# Reading the interface between a minibinder and a HicB-like antitoxin

The surface this binder covers combines a loop, neighboring strands and one face of a helix, with acidic side chains scattered among nonpolar ones. It belongs to a HicB-like antitoxin domain-containing protein from Gammaproteobacteria. The binder, 71 residues long, meets it with its first and third helices.

Target sequence: MPSHYPAYYHFDDENDCWHIGFRDFPEFQTASYKREDIELEAQDALLTAIAIELDEGRTVPPPSSCDAAELRVPLSLLAQLKIALHNALLAQRMPKALLARKLGFNAGQMNRLLDIAYASKAEALEQALFLLGYEIRASVHLCDKQ

Starting binder: DPELRRRLEDKVDRYGAKLRRLNGFRLDRYLRKHYGKDAVRDLTDSEAAITIVSLYKMIRAAEAANARARQ

Computed backbone of the complex, before any changes:
Amino acid sequence: MPSHYPAYYHFDDENDCWHIGFRDFPEFQTASYKREDIELEAQDALLTAIAIELDEGRTVPPPSSCDAAELRVPLSLLAQLKIALHNALLAQRMPKALLARKLGFNAGQMNRLLDIAYASKAEALEQALFLLGYEIRASVHLCDKQ
Amino acid sequence: DPELRRRLEDKVDRYGAKLRRLNGFRLDRYLRKHYGKDAVRDLTDSEAAITIVSLYKMIRAAEAANARARQ
Repeated sequence: MPSHYPAYYHFDDENDCWHIGFRDFPEFQTASYKREDIELEAQDALLTAIAIELDEGRTVPPPSSCDAAELRVPLSLLAQLKIALHNALLAQRMPKALLARKLGFNAGQMNRLLDIAYASKAEALEQALFLLGYEIRASVHLCDKQ
Repeated sequence: DPELRRRLEDKVDRYGAKLRRLNGFRLDRYLRKHYGKDAVRDLTDSEAAITIVSLYKMIRAAEAANARARQ
């Protein structure tokens, strides 16, 4: 599962602001007014770009390689699992209402499970993915820097 | 890219219409206020993309406000 997406940014002299965008989400751009805020604003921007793709019923693409001038923008584990669930539903052409019935969820519970901004329980995402035939495998690695 | 342009314009229109239904939002007034422009087709691709993000956030806020009002 992808844990980072590359973000580009550049200064717009005409509007005195920074533009932030993602090569993987070409319909998305946002503006930042302070250079020091770009990294934090890119994290919010990535979640918004993904939320828009989810609402449009589109597959969330895998990340491009990050160029040297681009930011590596991280996703939380919960966000990664929600993306995987969404893409799995689309790939299998399974209606979310059918998955909700299999989980014993009402429509509101199912909508929250698929909402990238909602803090769902990881166990619910694991159960949903299991019903679609997916097994979650996780690993933990020491960072390069000590 | 004509296909990207079409998707951008469609999304601005759809999100503007949704926000109008939620709280009476006027897309035409918004475009004049923020860009000095009369129509979605007059926005640059960057302006359209940025507008989509703004409208999406306004939609989420309006939906949350409407949900609280029903409690």

Nothing here is measured: all structures and outcomes are computed predictions. Each variant makes an edit to the parent, the best design so far, and the edit is carried forward only if the variant outranks it.

## 1. A49T

Carrying A49T, the binder is predicted to bind more weakly than the parent. Ala49, in binder helix 3, rests against the target's Phe28 and Gln29, whereas threonine keeps only Gln29. Its branched side chain may hold the helix away from the loop.

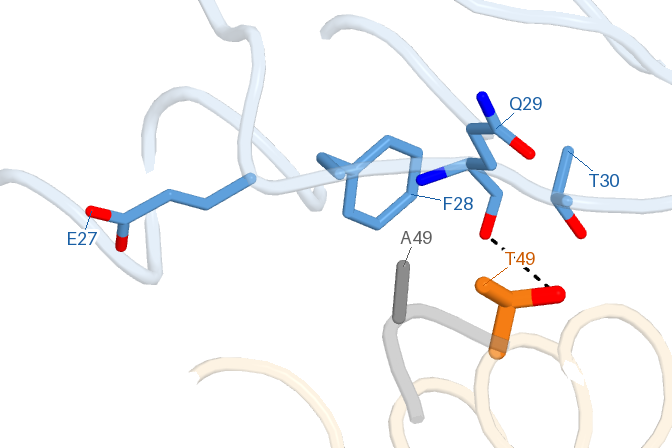
A49T, with the old side chain in gray, the new one in orange, and target residues Glu27, Phe28, Gln29 and Thr30 in blue. Each close-up shows one of several predicted models, with close polar atoms joined by dashes; the description keeps to bonds found in a majority of the models.

## 2. A49W

Given A49W, predicted binding drops sharply. Alanine fits against the target's Phe28 and Gln29, but with tryptophan the binder cannot be placed reliably. A double ring probably overfills a space suited to a methyl group.

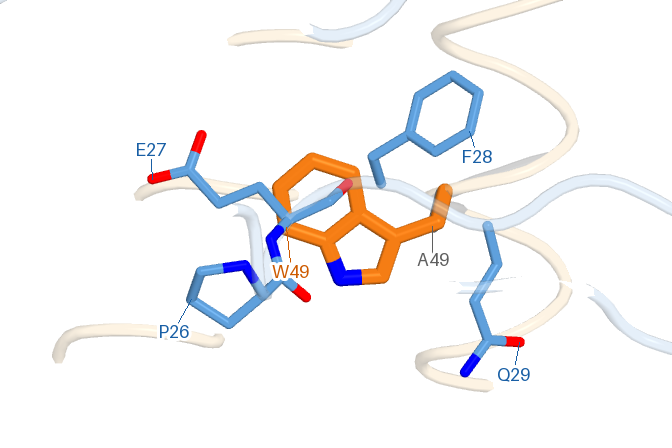
A49W laid onto the parent's pose, with target residues Pro26, Glu27, Phe28 and Gln29.

## 3. R7Q

For R7Q, the computed verdict is favorable, and this variant becomes the parent. Arg7, in binder helix 1, forms a salt bridge with the target's Glu27. Glutamine still lies against Glu27 without pairing charges, and binder Ala49 loses touch with target Phe28. These contacts do not explain the gain.

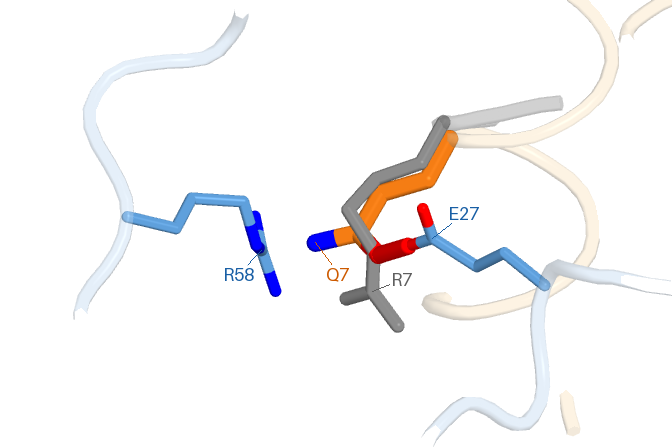
R7Q beside target residues Glu27 and Arg58.

## 4. Y56S

The Y56S variant is expected to engage the target far less strongly than the parent. Tyr56, in binder helix 3, covers the target's Ala51 and Ile52 and hydrogen-bonds to Asp55. Serine makes no lasting contact and the binder sits differently, suggesting that the tyrosine anchors it.

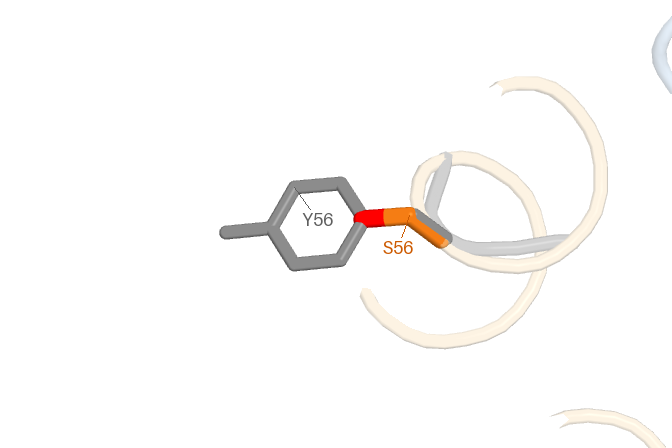
Y56S, with the parent laid onto the variant's pose.

## 5. A49H

With A49H, the design is modelled as a much weaker binder than the parent. Alanine's contact with the target's Gln29 gives way to a complex with no dependable arrangement. Histidine is smaller than tryptophan but apparently still too large.

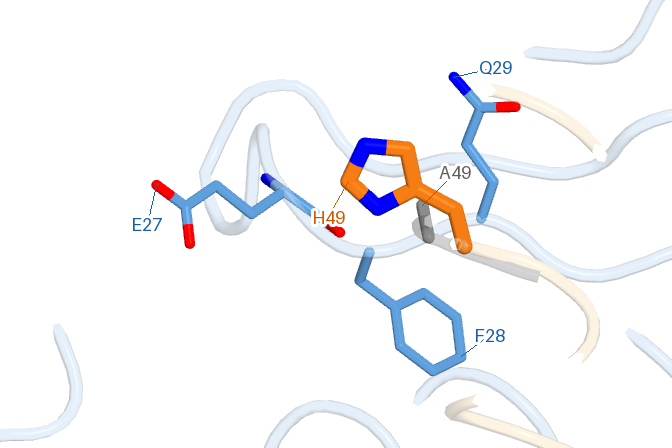
A49H with target residues Glu27, Phe28 and Gln29.

## 6. R60K

Predicted binding rises with R60K, which joins R7Q in the parent. Arg60, in binder helix 3, pairs with the target's Asp115, while lysine pairs with Asp55. Moving the salt bridge there may reinforce the patch that binder Tyr56 already holds.

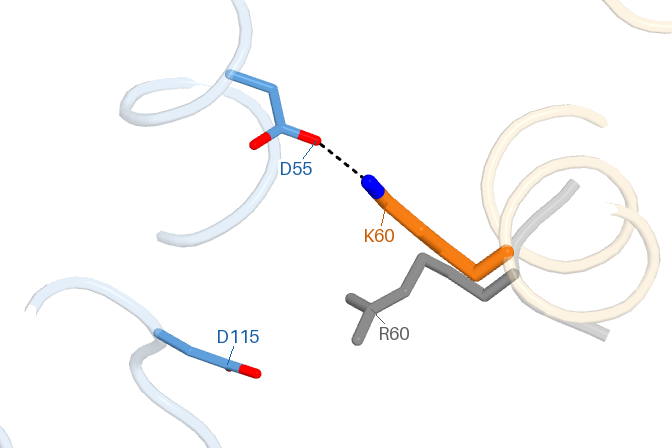
R60K with target residues Asp55 and Asp115.

## 7. S46Y

The computed verdict on S46Y is strongly unfavorable. Ser46, in binder helix 3, hydrogen-bonds to the target's Gln29; tyrosine leans on His19 and Gln29 without that bond. Binder Ile50 also loses target His19 and Gln29, and binder Tyr56 loses target Thr48, so the added bulk seems to disturb packing along the helix.

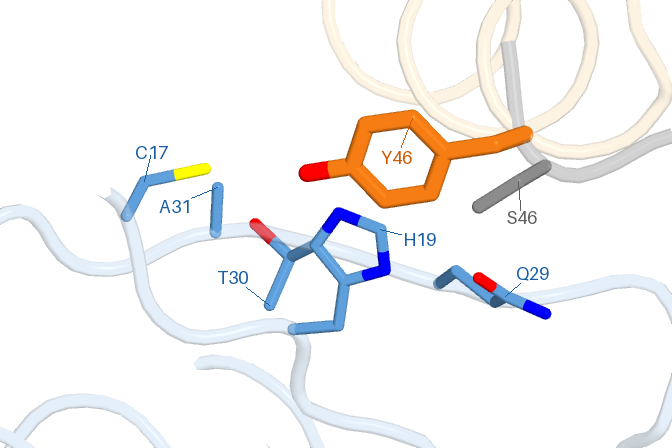
S46Y with target residues Cys17, His19, Gln29, Thr30 and Ala31.

## 8. I50Y

The I50Y variant is predicted to hold the target less tightly than the parent. Ile50, in binder helix 3, sits against the target's His19, Gln29 and Thr30. Tyrosine keeps these, reaches Ala31 and hydrogen-bonds to His19. The contacts leave the decline unexplained, a reminder that touching more need not mean fitting better.

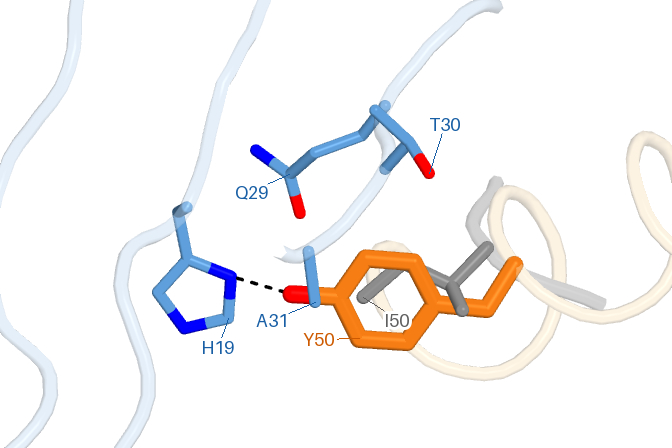
I50Y with target residues His19, Gln29, Thr30 and Ala31.

## 9. L8P

Carrying L8P, the binder is expected to be far weaker than the parent. Leu8, in binder helix 1, lies against the target's Glu27. Proline has no steady partner, and binder Leu4 loses Glu27 too. Lacking a backbone amide hydrogen, proline probably distorts the helix.

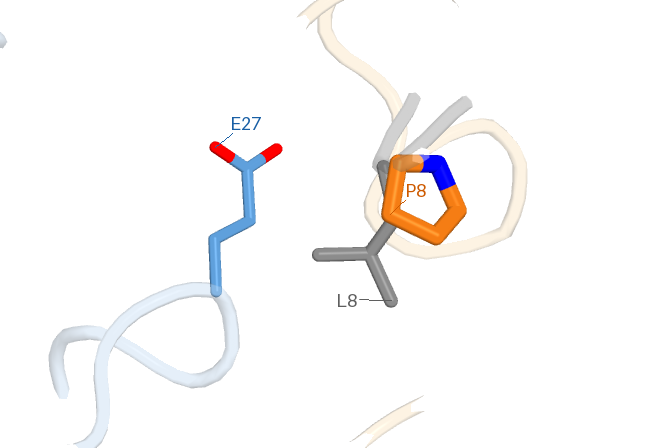
L8P near target residue Glu27.

## 10. K60L

Given K60L, modelled binding drops. Binder Lys60 forms a salt bridge with the target's Asp55, whereas leucine makes no consistent contact. Since both arginine and lysine find an aspartate from here, positive charge appears to be what this position contributes.

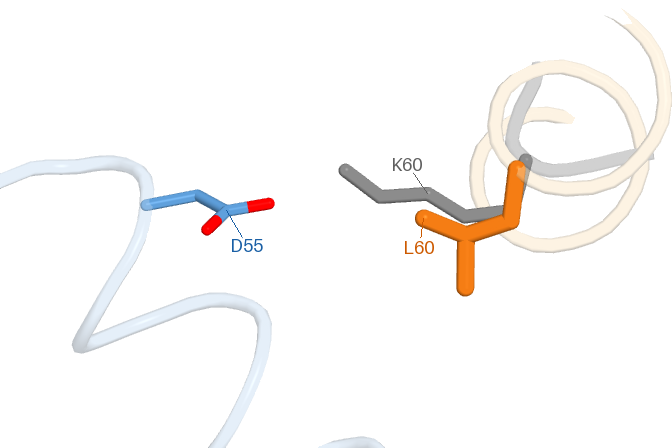
K60L near target residue Asp55.

## 11. Y56N

For Y56N, the prediction is strongly unfavorable. In this parent, binder Tyr56 spans the target's Thr48, Ala51, Ile52 and Asp55, hydrogen-bonding to the last. Asparagine holds none of them, and the binding pose changes. As with serine, a short polar group seems no substitute for the ring's reach and surface.

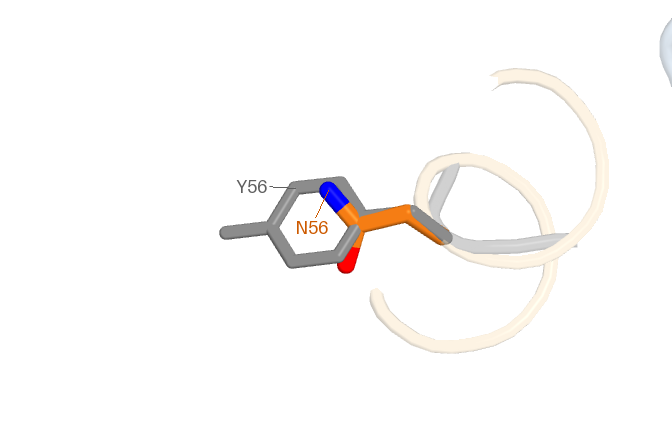
Y56N, with the parent superimposed on the variant's pose.

## 12. A49V

The A49V variant is computed to engage the target much less strongly than the parent. Alanine nestles against the target's Gln29, but valine leaves the binder's placement uncertain. Every larger residue tried here fares worse, which points to a tight size limit, though size alone does not explain why valine costs more than the similarly shaped threonine.

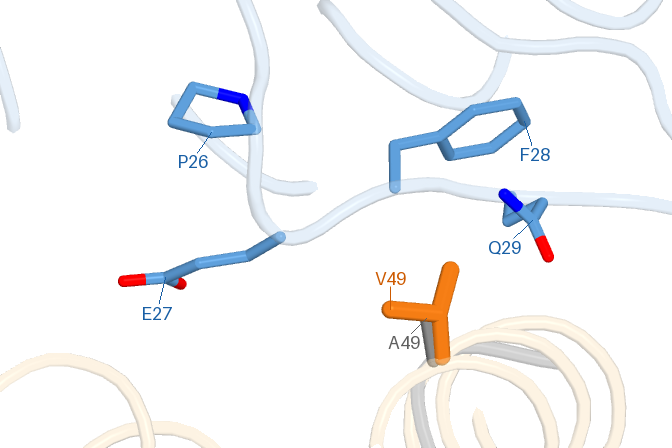
A49V laid onto the parent's pose, with target residues Pro26, Glu27, Phe28 and Gln29.

## 13. R14K

With R14K, the binder is predicted to be far weaker than the parent. Both side chains form a salt bridge from binder helix 1 to the target's Glu56. However, binder Leu4 loses target Glu27, and binder Lys11 loses its packing against Glu56. Arginine's longer reach and broad tip may position the helix in a way that charge alone cannot.

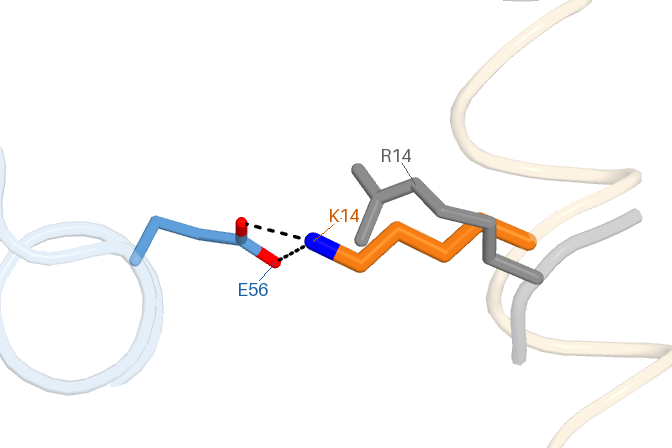
R14K beside target residue Glu56.

## 14. L4K

Expected binding falls steeply with L4K. Leu4, in binder helix 1, rests on the target's Pro26 and Glu27, while lysine only grazes Pro26. The binder's Leu8, Lys11 and Ile50 also lose packing against the target's Glu27, Glu56 and His19, respectively. A nonpolar contact with the proline ring may steady the wider interface.

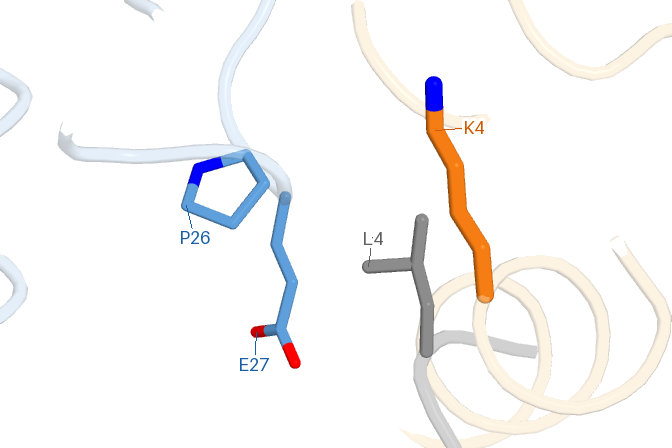
L4K with target residues Pro26 and Glu27.

## 15. K57L

The modelled verdict on K57L is unfavorable. Lys57, in binder helix 3, pairs with the target's Asp44. Leucine meets target Thr30 instead, and the binder adopts another pose. The salt bridge probably helps set the binder's orientation.

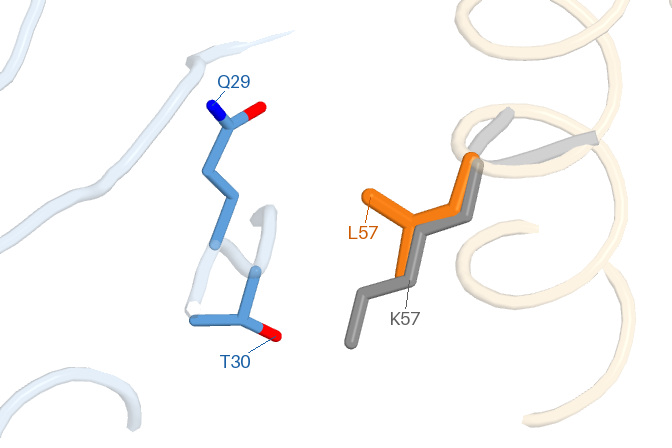
K57L, with the parent laid onto the variant's pose and target residues Gln29 and Thr30.

## 16. V53H

The V53H variant is predicted to bind less strongly than the parent. Val53, in binder helix 3, touches the target's Phe28. Histidine keeps that contact, adds Thr30 and Thr48, and hydrogen-bonds to Thr30. These gains do not account for the result, although burying a polar ring may cost more than its bond repays.

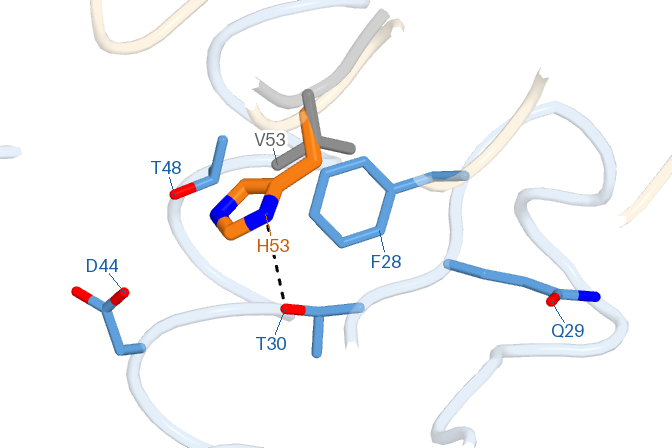
V53H with target residues Phe28, Gln29, Thr30, Asp44 and Thr48.

## 17. R14Y

Carrying R14Y, the binder is modelled as much weaker than the parent. Arginine's salt bridge to the target's Glu56 dwindles to a glancing touch from tyrosine. Binder Lys11 loses its packing against Glu56, and binder Ile50 loses target His19. Together with R14K, this suggests that arginine's shape matters alongside its charge.

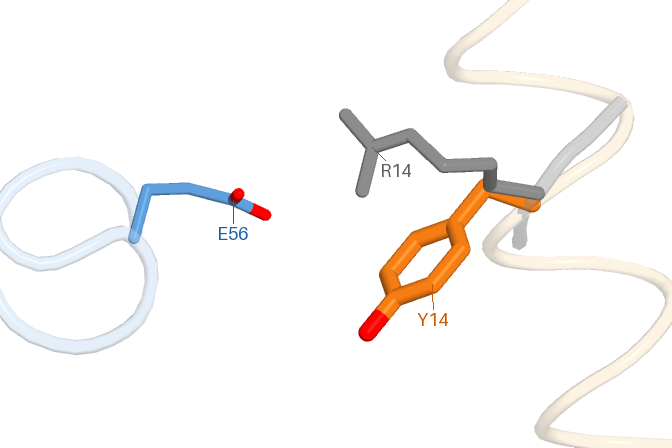
R14Y beside target residue Glu56.

## 18. Y15F

Given Y15F, predicted binding rises sharply, and the edit enters the parent. Tyr15, in binder helix 1, touches and hydrogen-bonds to the target's Glu56; phenylalanine settles against the target's Ile52 instead. The binder's Lys11 and its own Ile52 now reach target Phe28, and binder Ala49 gains a backbone-to-backbone hydrogen bond with target Gln29. Removing the hydroxyl may free the ring to find a nonpolar partner, letting both helices seat more closely.

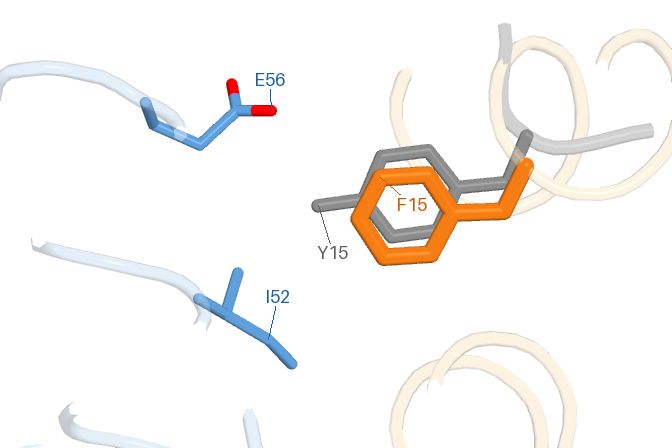
Y15F with target residues Ile52 and Glu56.

## 19. L8V

For L8V, the computed verdict is unfavorable. Valine, like leucine, touches the target's Glu27, but binder Gln7 loses that residue and binder Ser46 loses a hydrogen bond to target His19. Binder Lys11 trades packing against target Glu56 for a salt bridge. Shorter and less suited to helices, valine may subtly shift the fit.

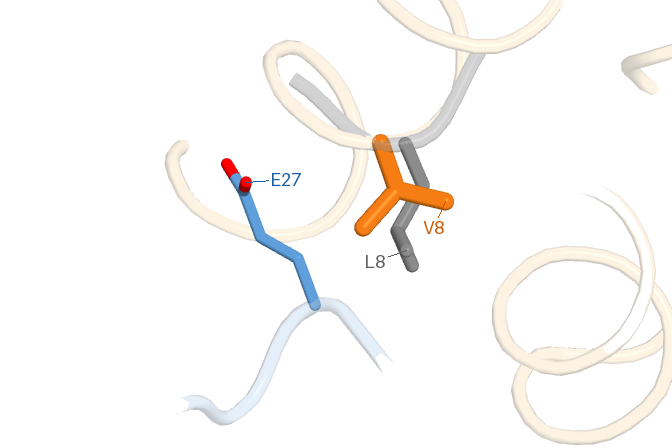
L8V beside target residue Glu27.

## What this target wants from a binder

The best design is R7Q+R60K+Y15F. It is predicted to bind far better than the start, and its interface is modelled with confidence.

Final binder: DPELRRQLEDKVDRFGAKLRRLNGFRLDRYLRKHYGKDAVRDLTDSEAAITIVSLYKMIKAAEAANARARQ

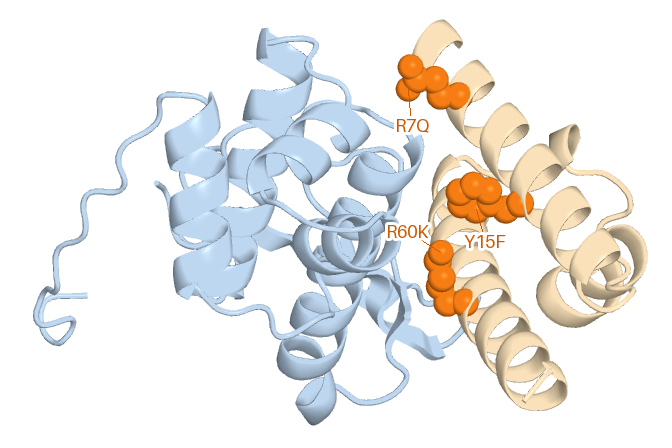
The whole final complex, with the target in pale blue, the binder in pale orange and the R7Q+R60K+Y15F side chains as orange spheres.

The predictions favor a closely fitted nonpolar center. The binder's Ala49, Ile52 and Val53 gather around the target's Phe28, while binder Phe15 and Tyr56 lie against the target's Ile52. Binder position 56 does best with its tyrosine, whose hydroxyl can bond to target Asp55, whereas position 15 prefers a ring without one. Binder Leu4 and Leu8 cover the target loop at Pro26 and Glu27, and the small, polar Ser46 joins Ile50 in meeting the target's His19 and Gln29.

Around this center, the predictions favor particular basic side chains opposite the target's acids: binder Lys11 with Glu27, Arg14 with Glu56, Lys57 with Asp44 and Lys60 with Asp55. Arginine and lysine are not interchangeable, and not every salt bridge helps, since neutral glutamine outranks arginine at binder position 7.

In the binder, the predictions argue against enlarging Ala49, placing rings at 46, 50 or 53, and shrinking Tyr56. They also disfavor lysine at 4, proline or valine at 8, replacing Arg14, and exchanging the charge at 57 or 60 for leucine.